The site on this target is built around a tyrosine. It sits in a helix, exposed enough for several parts of a binder to gather around it, with acidic residues close by on one side and a greasy stretch of the same helix running away on the other. The target is the Rap1a immunity protein domain-containing protein from unclassified Acinetobacter, and the binder is a small three-helix protein. Every structure and every outcome here is computed; nothing has been measured at the bench.

Target sequence: MKIKLLFSSSFLLAIYSTIAFASDVEDIKPILSNNIHQRTLDERCDGHASYVMKLLKNRYNGESIAEQIELADEWSDPVYRDEIKRILSGFIYTLPIEHLESEIKYQALHTYIAAYRNCITRYS

Starting binder sequence: DKDFLEIFKKAKKKKAKSKRAKKYFKLALKDLKKLKYITPKQLKKLLKKGFKTINKYFFFPKK

Predicted complex (target, then binder):
């Protein structure tokens, strides 16, 4: 049963991720450049990568691709809706389901880094 | 480049327990190497943020 996800919990996790990011402000440095546009790009792509990794977590929590596509339809931006749907069908749900903690952790790391790199490449 | 690879080799040796985990780590390294203008220090911070985010999302709610 997939009812463990209270609507408040997902929203609070997104807020906590933002708070954790803000609490590390002293250590935050631009990954690619000192340019103001590229600092903003780094922040956007970090947020995107974190969201894509949440899609992977949702899959491990039992969400089907159909359920996540349905939730993606709630995005008002049709370009981003299509991007998320492509990530779901072309990446998240093509990965094998791993059973060892170390395998899941490194699969999630790969997911995060791939999403971040793709975002940087696409919008830089 | 050599220092960058050594940093990740040490992390891989300690954290990855299987061939599949090692494969995923190598894939992450491949993507990181495609990023231009990234220093070893910035890569370390990006990986630290990645693991921090993983621990938040895959944390079990028992205590």
């Amino acid at each position: 049963m997939k009812i463990k996800l209270l609507f408040s919990s997902s929203f609070l996790l997104a807020i906590y991720s933002t708070i954790a990011f803000a609490s590390d402000v002293e250590d935050i440095k631009p990954i690619l450049s000192n340019n103001i546009h590229q600092r903003t790009l780094d922040e956007r792509c970090d947020g995107h990568a974190s969201y894509v990794m949440k899609l992977l977590k949702n899959r491990y929590n039992g969400e089907s691709i159909a359920e996540q596509i349905e939730l993606a339809d709630e995005w008002s931006d049709p370009v981003y809706r299509d991007e998320i749907k492509r990530i779901l069908s072309g990446f998240i749900y093509t990965l094998p389901i791993e059973h060892l903690e170390s395998e899941i952790k490194y699969q999630a790391l790969h997911t995060y880094i791939a999403a971040y790199r793709n975002c940087i490449t696409r919008y830089s | 480049d050599k220092d960058f690879l050594e940093i990740f080799k040490k992390a891989k040796k300690k954290k990855a327990k299987s061939k599949r985990a090692k494969k995923y780590f190598k894939l992450a390294l491949k993507d990181l190497k495609k990023l231009k203008y990234i220093t070893p220090k910035q890569l370390k911070k990006l990986l630290k943020k990645g693991f921090k985010t993983i621990n938040k999302y895959f944390f079990f709610p028992k205590k």

The tyrosine is the target's Y106. In the starting model the binder's A16, A21, Y24, F25 and F51 all lie against it. Nearby, the binder's R20 forms a salt bridge with the target's E98. Further along, binder leucines meet the target's H110 and I113, and binder K49 pairs with the target's D46. Each mutant below is compared with the current lead, which at first is this starting design.

Does the F25→Y mutant gain or lose predicted affinity for the target? Neither; it comes out about level, and the current lead stays. Position 25 is in the binder's second helix, where the phenylalanine rests against the target's Y106 and L109. The tyrosine touches the same two residues, although the pose moves a little. The likely reason for the tie is that one aromatic ring stands in for another, and the added hydroxyl finds no partner on the target.

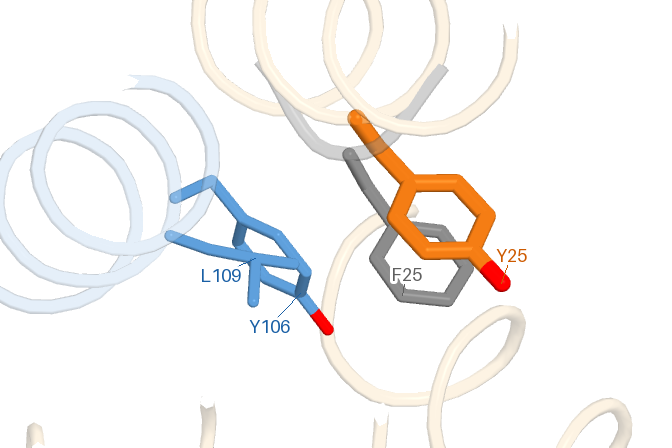
Close-up of F25→Y, with the old side chain in gray, the new one in orange and the target's Y106 and L109 in blue. In every panel, a dashed line is a polar contact in that particular model; some don't hold up in repeat predictions, and the text doesn't count them.

Could you be kind and say whether, after P61→E, the binder is expected to attach better than before? Yes, it is predicted to attach better, and E61 is carried forward in the new current lead. Position 61 is in the loop at the binder's tail, and neither the proline nor the glutamate makes a steady contact with the target. What changes is elsewhere, as the pose shifts: R20 now also lies against the target's E98, A28 reaches H110 and L46 reaches Y112, while A21 gives up Y106. The contacts don't show how a replacement at the tail would bring this about, so the cause stays open.

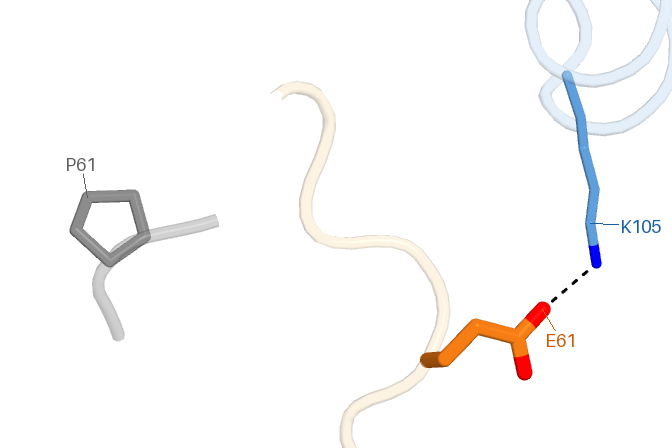
Close-up of P61→E, with the target's K105 drawn.

Does Y57→D compromise binding? Yes, predicted binding is compromised, and the current lead stays. Y57 is in the binder's third helix, where its ring covers the target's M53, K54 and K57. With aspartate there, all that remains is a hydrogen bond from the binder's backbone to the target's K57. The probable reason is lost surface: a short, charged side chain can't cover what a broad aromatic ring covers.

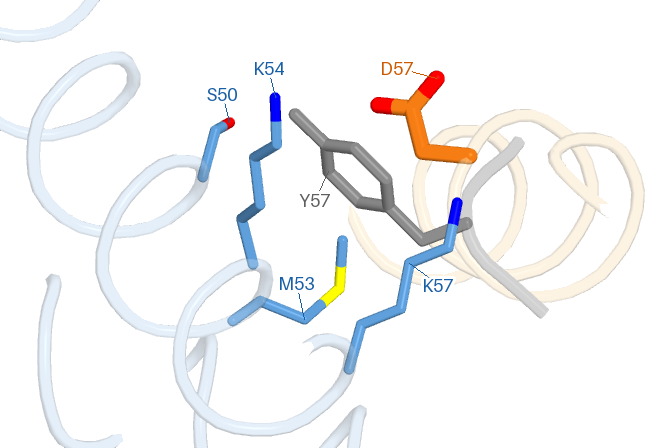
Close-up of Y57→D, with the target's S50, M53, K54 and K57 drawn.

Does the mutant that combines L27→M and L32→E gain or lose predicted affinity? It loses a great deal, and both replacements are dropped. The two leucines sit in the second helix, L27 against the target's H110 and L32 against I113. With both changed, the model no longer settles on a binding arrangement it can trust, so there are no new contacts to read. A charged glutamate facing the oily I113 is the more obvious suspect, but the two replacements came together and this mutant can't separate them.

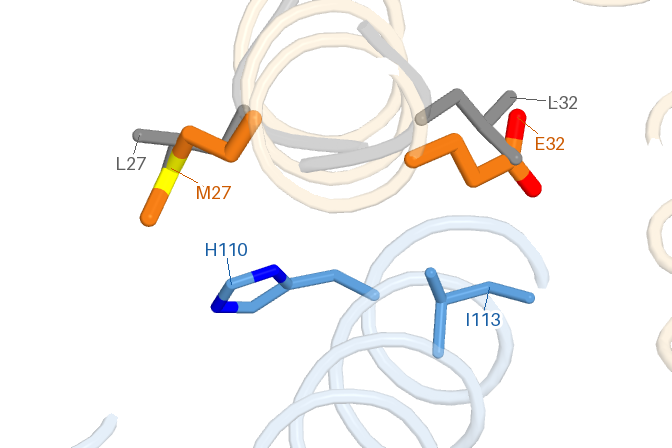
Close-up of L27→M with L32→E, with the target's H110 and I113 drawn.

Would A21→D help the binder attach to the target better than before? No, it is predicted to attach far less well, and the current lead keeps its alanine. A21 is a small residue in the second helix, tucked against the target's S102 and E103. On paper the aspartate looks busy: its side chain hydrogen-bonds to S102 and to the backbone of E103, and it touches Y106 too. But it also brings a negative charge close to the negative side chain of E103, and that repulsion may be what outweighs the new bonds. The pose shifts as well, and K12 loses its backbone hydrogen bond to Y106.

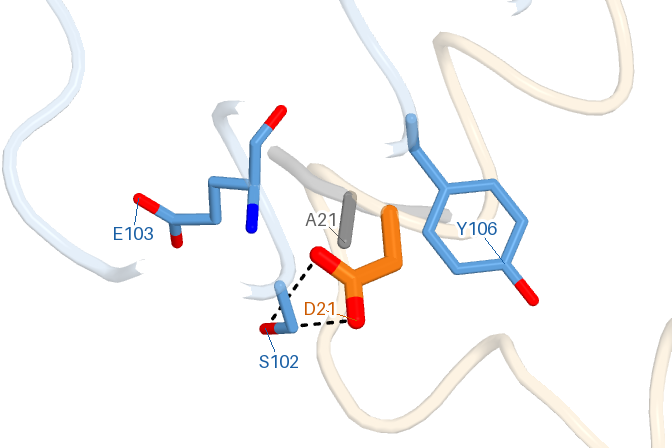
Close-up of A21→D, with the target's S102, E103 and Y106 drawn.

Tell me, does K49→R compromise binding? No, predicted binding is intact, about equal to the current lead, which stays as it is. K49, in the third helix, makes a salt bridge with the target's D46. Arginine keeps that bridge, adds another to D42 and picks up a hydrogen bond to Y112. The extra contacts bring no predicted gain. The tie probably reflects what both residues share, a positive charge facing an acidic patch.

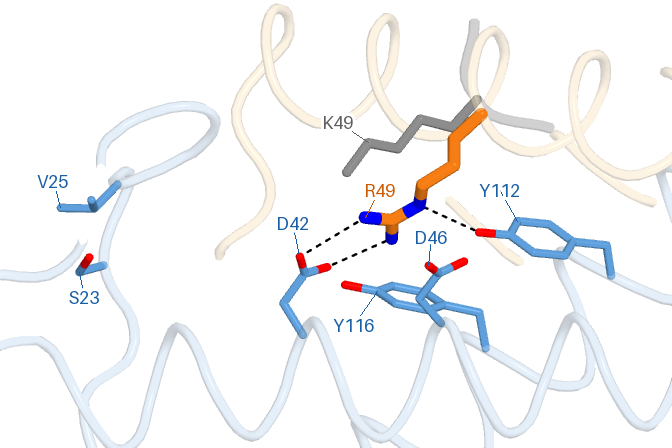
Close-up of K49→R, with the target's S23, V25, D42, D46, Y112 and Y116 drawn.

Does pairing A11→V with A21→L gain or lose predicted affinity? It loses affinity, and neither replacement is kept. A11, in the first helix, only grazes the target's Y16, and the valine has no steady contact at all. At position 21, leucine still meets S102 and now reaches Y106, but it leaves E103. Around it the pose shifts: K12 loses its backbone hydrogen bond to Y106, A16 comes off Y106, and S18 no longer lies against E103. A bulkier side chain at 21 may be pushing its neighbors away, though with two replacements at once the blame can't be assigned.

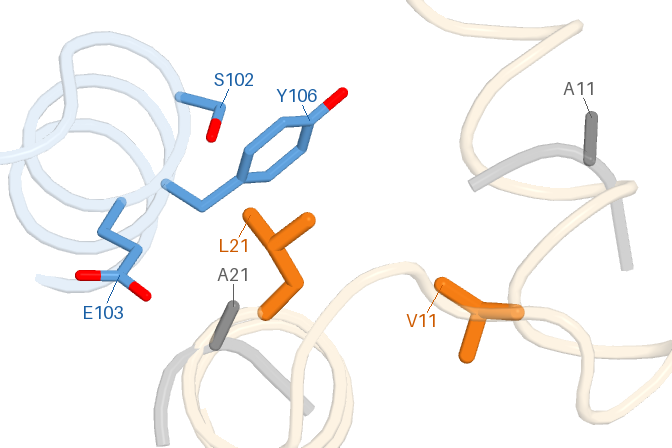
Close-up of A21→L with A11→V, with the target's S102, E103 and Y106 drawn.

After A28→P, is the binder expected to attach better than before? No, far less well, and the current lead is unchanged. A28 is in the middle of the second helix, resting on the target's L109 and H110. With proline in its place, the model gives no binding arrangement worth trusting. Proline can't make the usual backbone hydrogen bond inside a helix, so the likely damage is to the helix itself, which carries much of the interface.

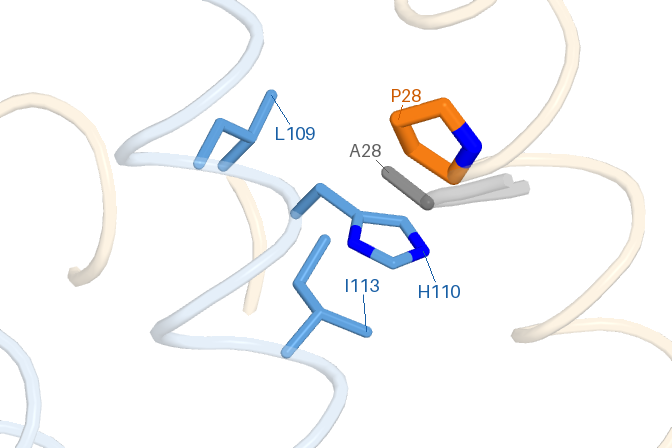
Close-up of A28→P, with the target's L109, H110 and I113 drawn.

Does Y57→E compromise binding? Yes, predicted binding is weaker, and Y57 stays. This is the same tyrosine that covers the target's M53, K54 and K57. Glutamate forms a salt bridge with K57, and the binder's backbone there hydrogen-bonds to the same lysine, but the contacts with M53 and K54 are gone. A well-matched charge apparently doesn't make up for the missing ring.

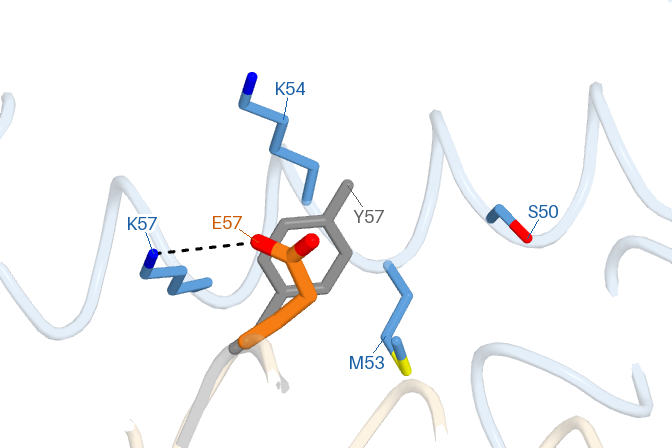
Close-up of Y57→E, with the target's S50, M53, K54 and K57 drawn.

Is the L27→Y mutant predicted to gain affinity or lose it? Neither; it ranks about the same, and the current lead keeps its leucine. L27 rests against the target's H110, and so does the tyrosine. Elsewhere, Y24 lets go of H110 and L46 lets go of I113. A plausible reading is that a large, partly greasy side chain is enough to meet H110, with the new ring's contact offset by those small losses.

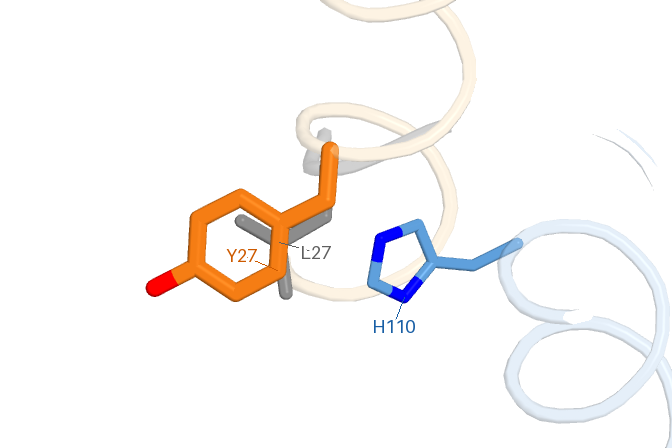
Close-up of L27→Y, with the target's H110 drawn.

Could you say whether F8→G together with I38→V leaves the binder better attached? No, it is predicted to attach less well, and both replacements are set aside. F8, in the first helix, just reaches the target's L109, and I38, in a loop, just reaches Y116. Both light contacts vanish. Y24 also leaves H110 and Y57 leaves M53, while F25 gains L109, A28 gains I113 and F51 gains Y106. Glycine removes the whole phenylalanine side chain, which is the larger loss of greasy bulk, but the pair doesn't prove that it is the cause.

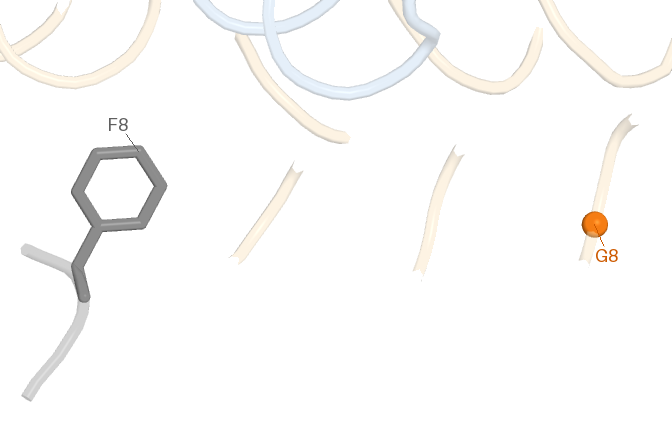
Close-up of F8→G, where no target residue lies close enough to be drawn.

Does the combination of K12→R and A21→G compromise binding? Yes, predicted binding is compromised, and the current lead stays. In the lead, K12 lies against the target's Y106 and its backbone hydrogen-bonds to it. With arginine at 12, that bond is lost and only a faint touch on Y106 remains. Glycine at 21 loses S102 and merely brushes E103 and Y106, and A28 comes away from H110. Glycine offers no side chain to hold the surface and tends to loosen a helix, which may contribute, but the two replacements can't be told apart here.

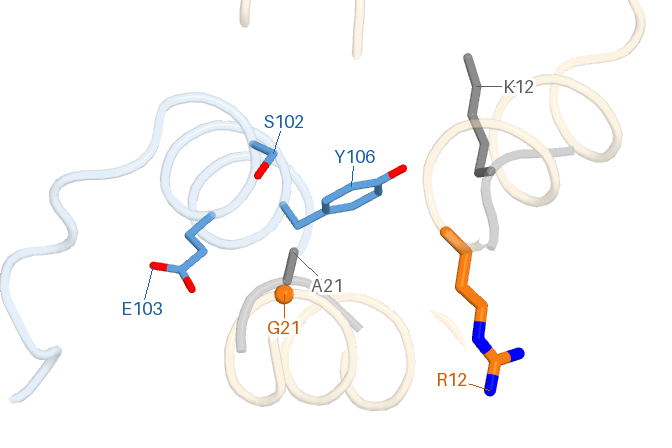
Close-up of A21→G with K12→R, with the target's S102, E103 and Y106 drawn.

Does the mutant carrying K34→I and T53→D gain or lose predicted affinity? It loses affinity, and neither replacement goes forward. K34, at the end of the second helix, lies against the target's R117 despite their matching charges, and the isoleucine still touches that arginine without the clash of charge. T53, in the third helix, meets S50, M53 and Y112. The aspartate hydrogen-bonds to S50 and keeps M53 but drops Y112, and K49 no longer rests against D46. Adding a negative charge on a side where the target already has D42 and D46 could be unhelpful, though the pair leaves that unproven.

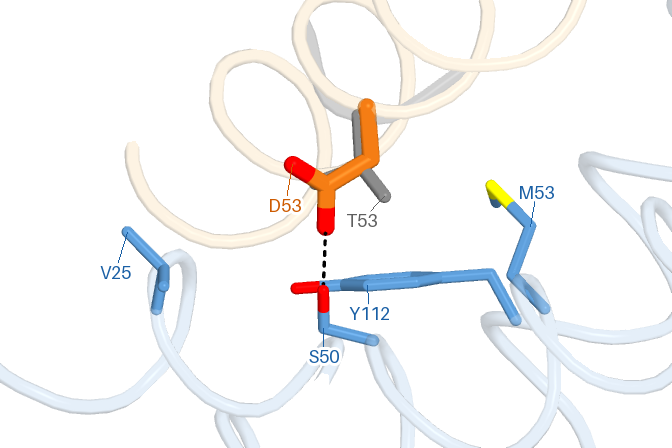
Close-up of T53→D, with the target's V25, S50, M53 and Y112 drawn.

After F8→V alone, is the binder expected to attach better? No, it is predicted to attach less well, so the phenylalanine stays. F8 has only a slight contact with the target's L109, and valine has none. The pose shifts, and K12 loses its backbone hydrogen bond to Y106, even as F25 gains L109, A28 gains I113 and F51 gains Y106. Here position 8 is tested by itself, and the likeliest explanation is the loss of a large aromatic side chain.

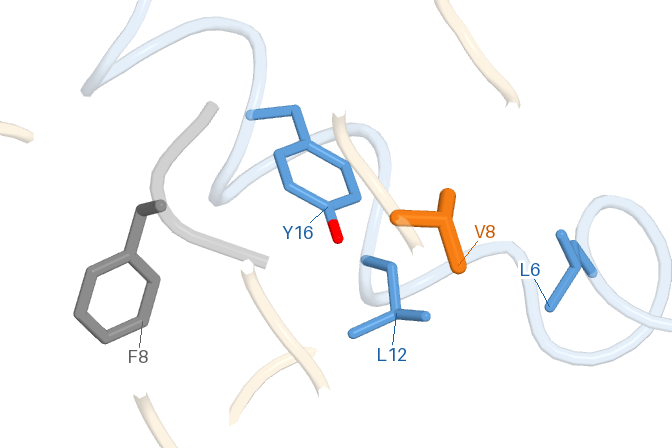
Close-up of F8→V, with the target's L6, L12 and Y16 drawn.

Does Y57→Q compromise binding? Yes, it is predicted to bind less well, and the current lead holds. Glutamine is uncharged, and its side chain hydrogen-bonds to the backbone of the target's S50 and K54. It still touches K54, but M53 and K57 lose the cover the tyrosine gave them. Hydrogen bonds, like the charge of glutamate before them, seem a poor trade for the aromatic surface.

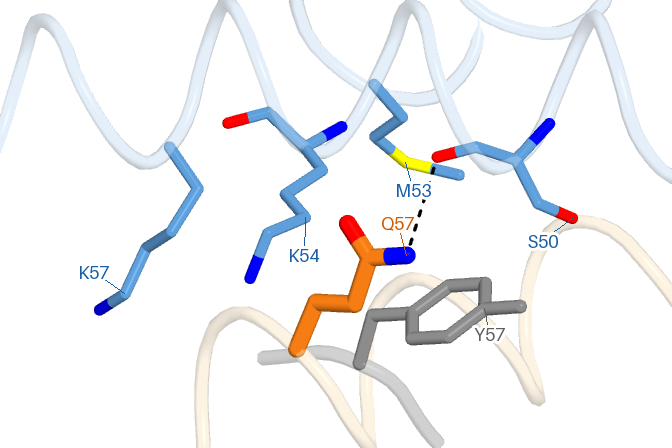
Close-up of Y57→Q, with the target's S50, M53, K54 and K57 drawn.

Does combining K13→V with F25→L gain or lose predicted affinity? It gains affinity, and V13 and L25 join E61 in the new current lead. Position 13, in the first helix, has no steady contact with the target before or after. Leucine at 25 still rests against Y106, as the phenylalanine does. The pose shifts, and K17 now hydrogen-bonds through its backbone to S102 and lies against it, while F51 gains Y106. These contacts fit a better predicted interface, but which replacement brings them can't be said, and the credit belongs to the pair.

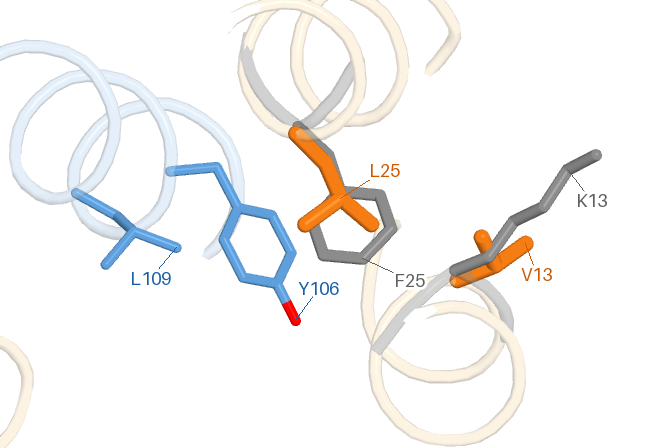
Close-up of F25→L with K13→V, with the target's Y106 and L109 drawn.

On this new lead, does Y57→D leave the binder better attached than before? No, it is predicted to attach far less well, and the lead keeps its tyrosine. The contacts tell the same story as on the earlier lead: the ring's cover over the target's M53, K54 and K57 disappears, leaving only a backbone hydrogen bond to K57. The small acidic side chain again seems unable to replace the tyrosine's broad surface.

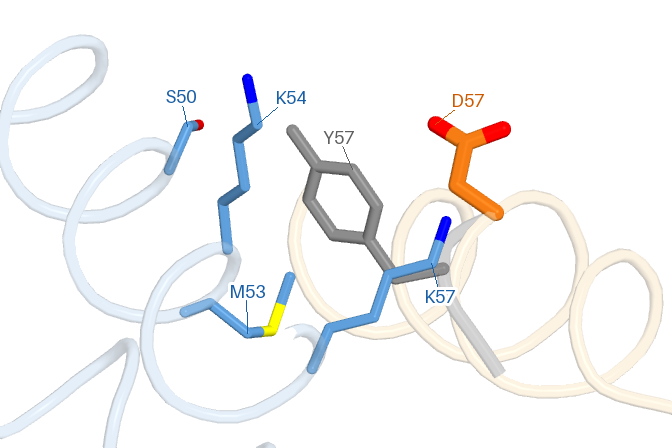
Close-up of Y57→D on the newer lead, with the target's S50, M53, K54 and K57 drawn.

Does T53→K compromise binding? No, predicted binding is intact, about as before, and the current lead stays with threonine. T53 rests against the target's S50 and M53. Lysine keeps both, adds a hydrogen bond to S50 and forms a salt bridge with D46. F59 also gains contact with E101, I104 and K105. Meanwhile K49 no longer lies against D46, so one plausible reading is that two lysines now share the same acidic partner and the net benefit is small.

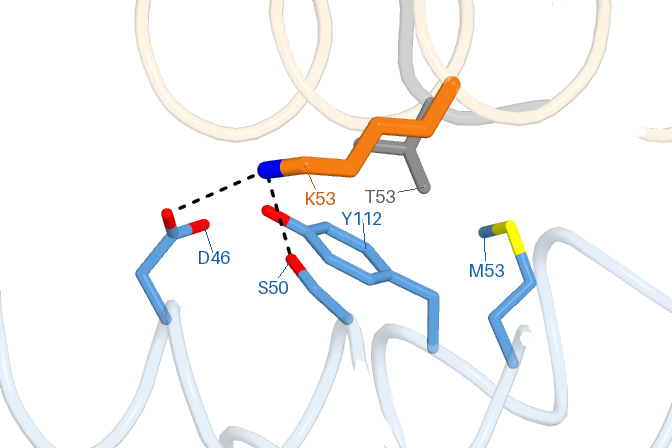
Close-up of T53→K, with the target's D46, S50, M53 and Y112 drawn.

The best design overall is therefore the lead carrying V13, L25 and E61, predicted to bind far better than the starting design.

Final binder sequence: DKDFLEIFKKAKVKKAKSKRAKKYLKLALKDLKKLKYITPKQLKKLLKKGFKTINKYFFFEKK

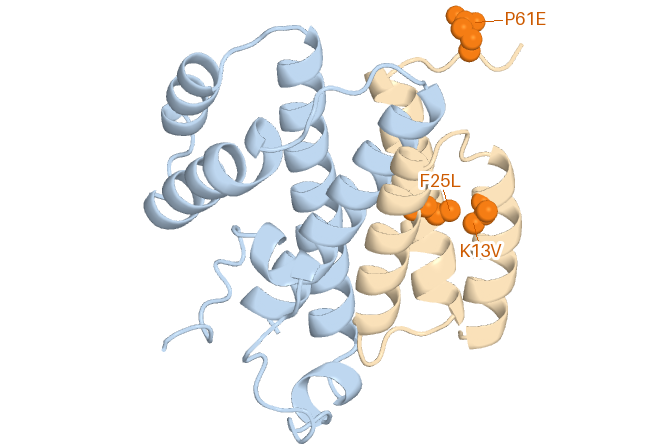
The whole final complex, with the target in pale blue, the binder in pale orange and the side chains that differ from the start as orange spheres.

What does this target want from a binder? The predictions favor, above all, a large aromatic residue at binder position 57, spread over the target's M53, K54 and K57. Aspartate, glutamate and glutamine all do worse there, whatever polar bonds they form. Position 8 also favors phenylalanine, even though it hardly meets the target; valine alone is worse, and so is glycine when paired with a second change.

Around the target's Y106, position 25 needs a greasy or aromatic side chain but isn't fussy about which. Tyrosine matches phenylalanine, and leucine is part of a better pair. Position 21 favors a small alanine. Aspartate beside the target's E103 is strongly disfavored, while leucine and glycine appear only in weaker pairs, so the case against them is less certain.

Along the second helix, position 28 should stay free of proline. Position 27 accepts leucine or tyrosine against H110. That makes glutamate at 32, facing I113, the likelier culprit in the failed double mutant, though methionine at 27 is never tested alone.

Facing the target's D42 and D46, position 49 wants a positive charge, and lysine and arginine serve equally well. Position 53 takes threonine or lysine; aspartate is best avoided there, with the caveat that it was only seen alongside K34→I. The salt bridges from binder R20 to the target's E98 and from D31 to R117 remain in the final model and look sensible to keep, but no replacement tests them. Finally, E61 improves the prediction without a steady contact of its own, a reminder that a list of contacts doesn't explain everything.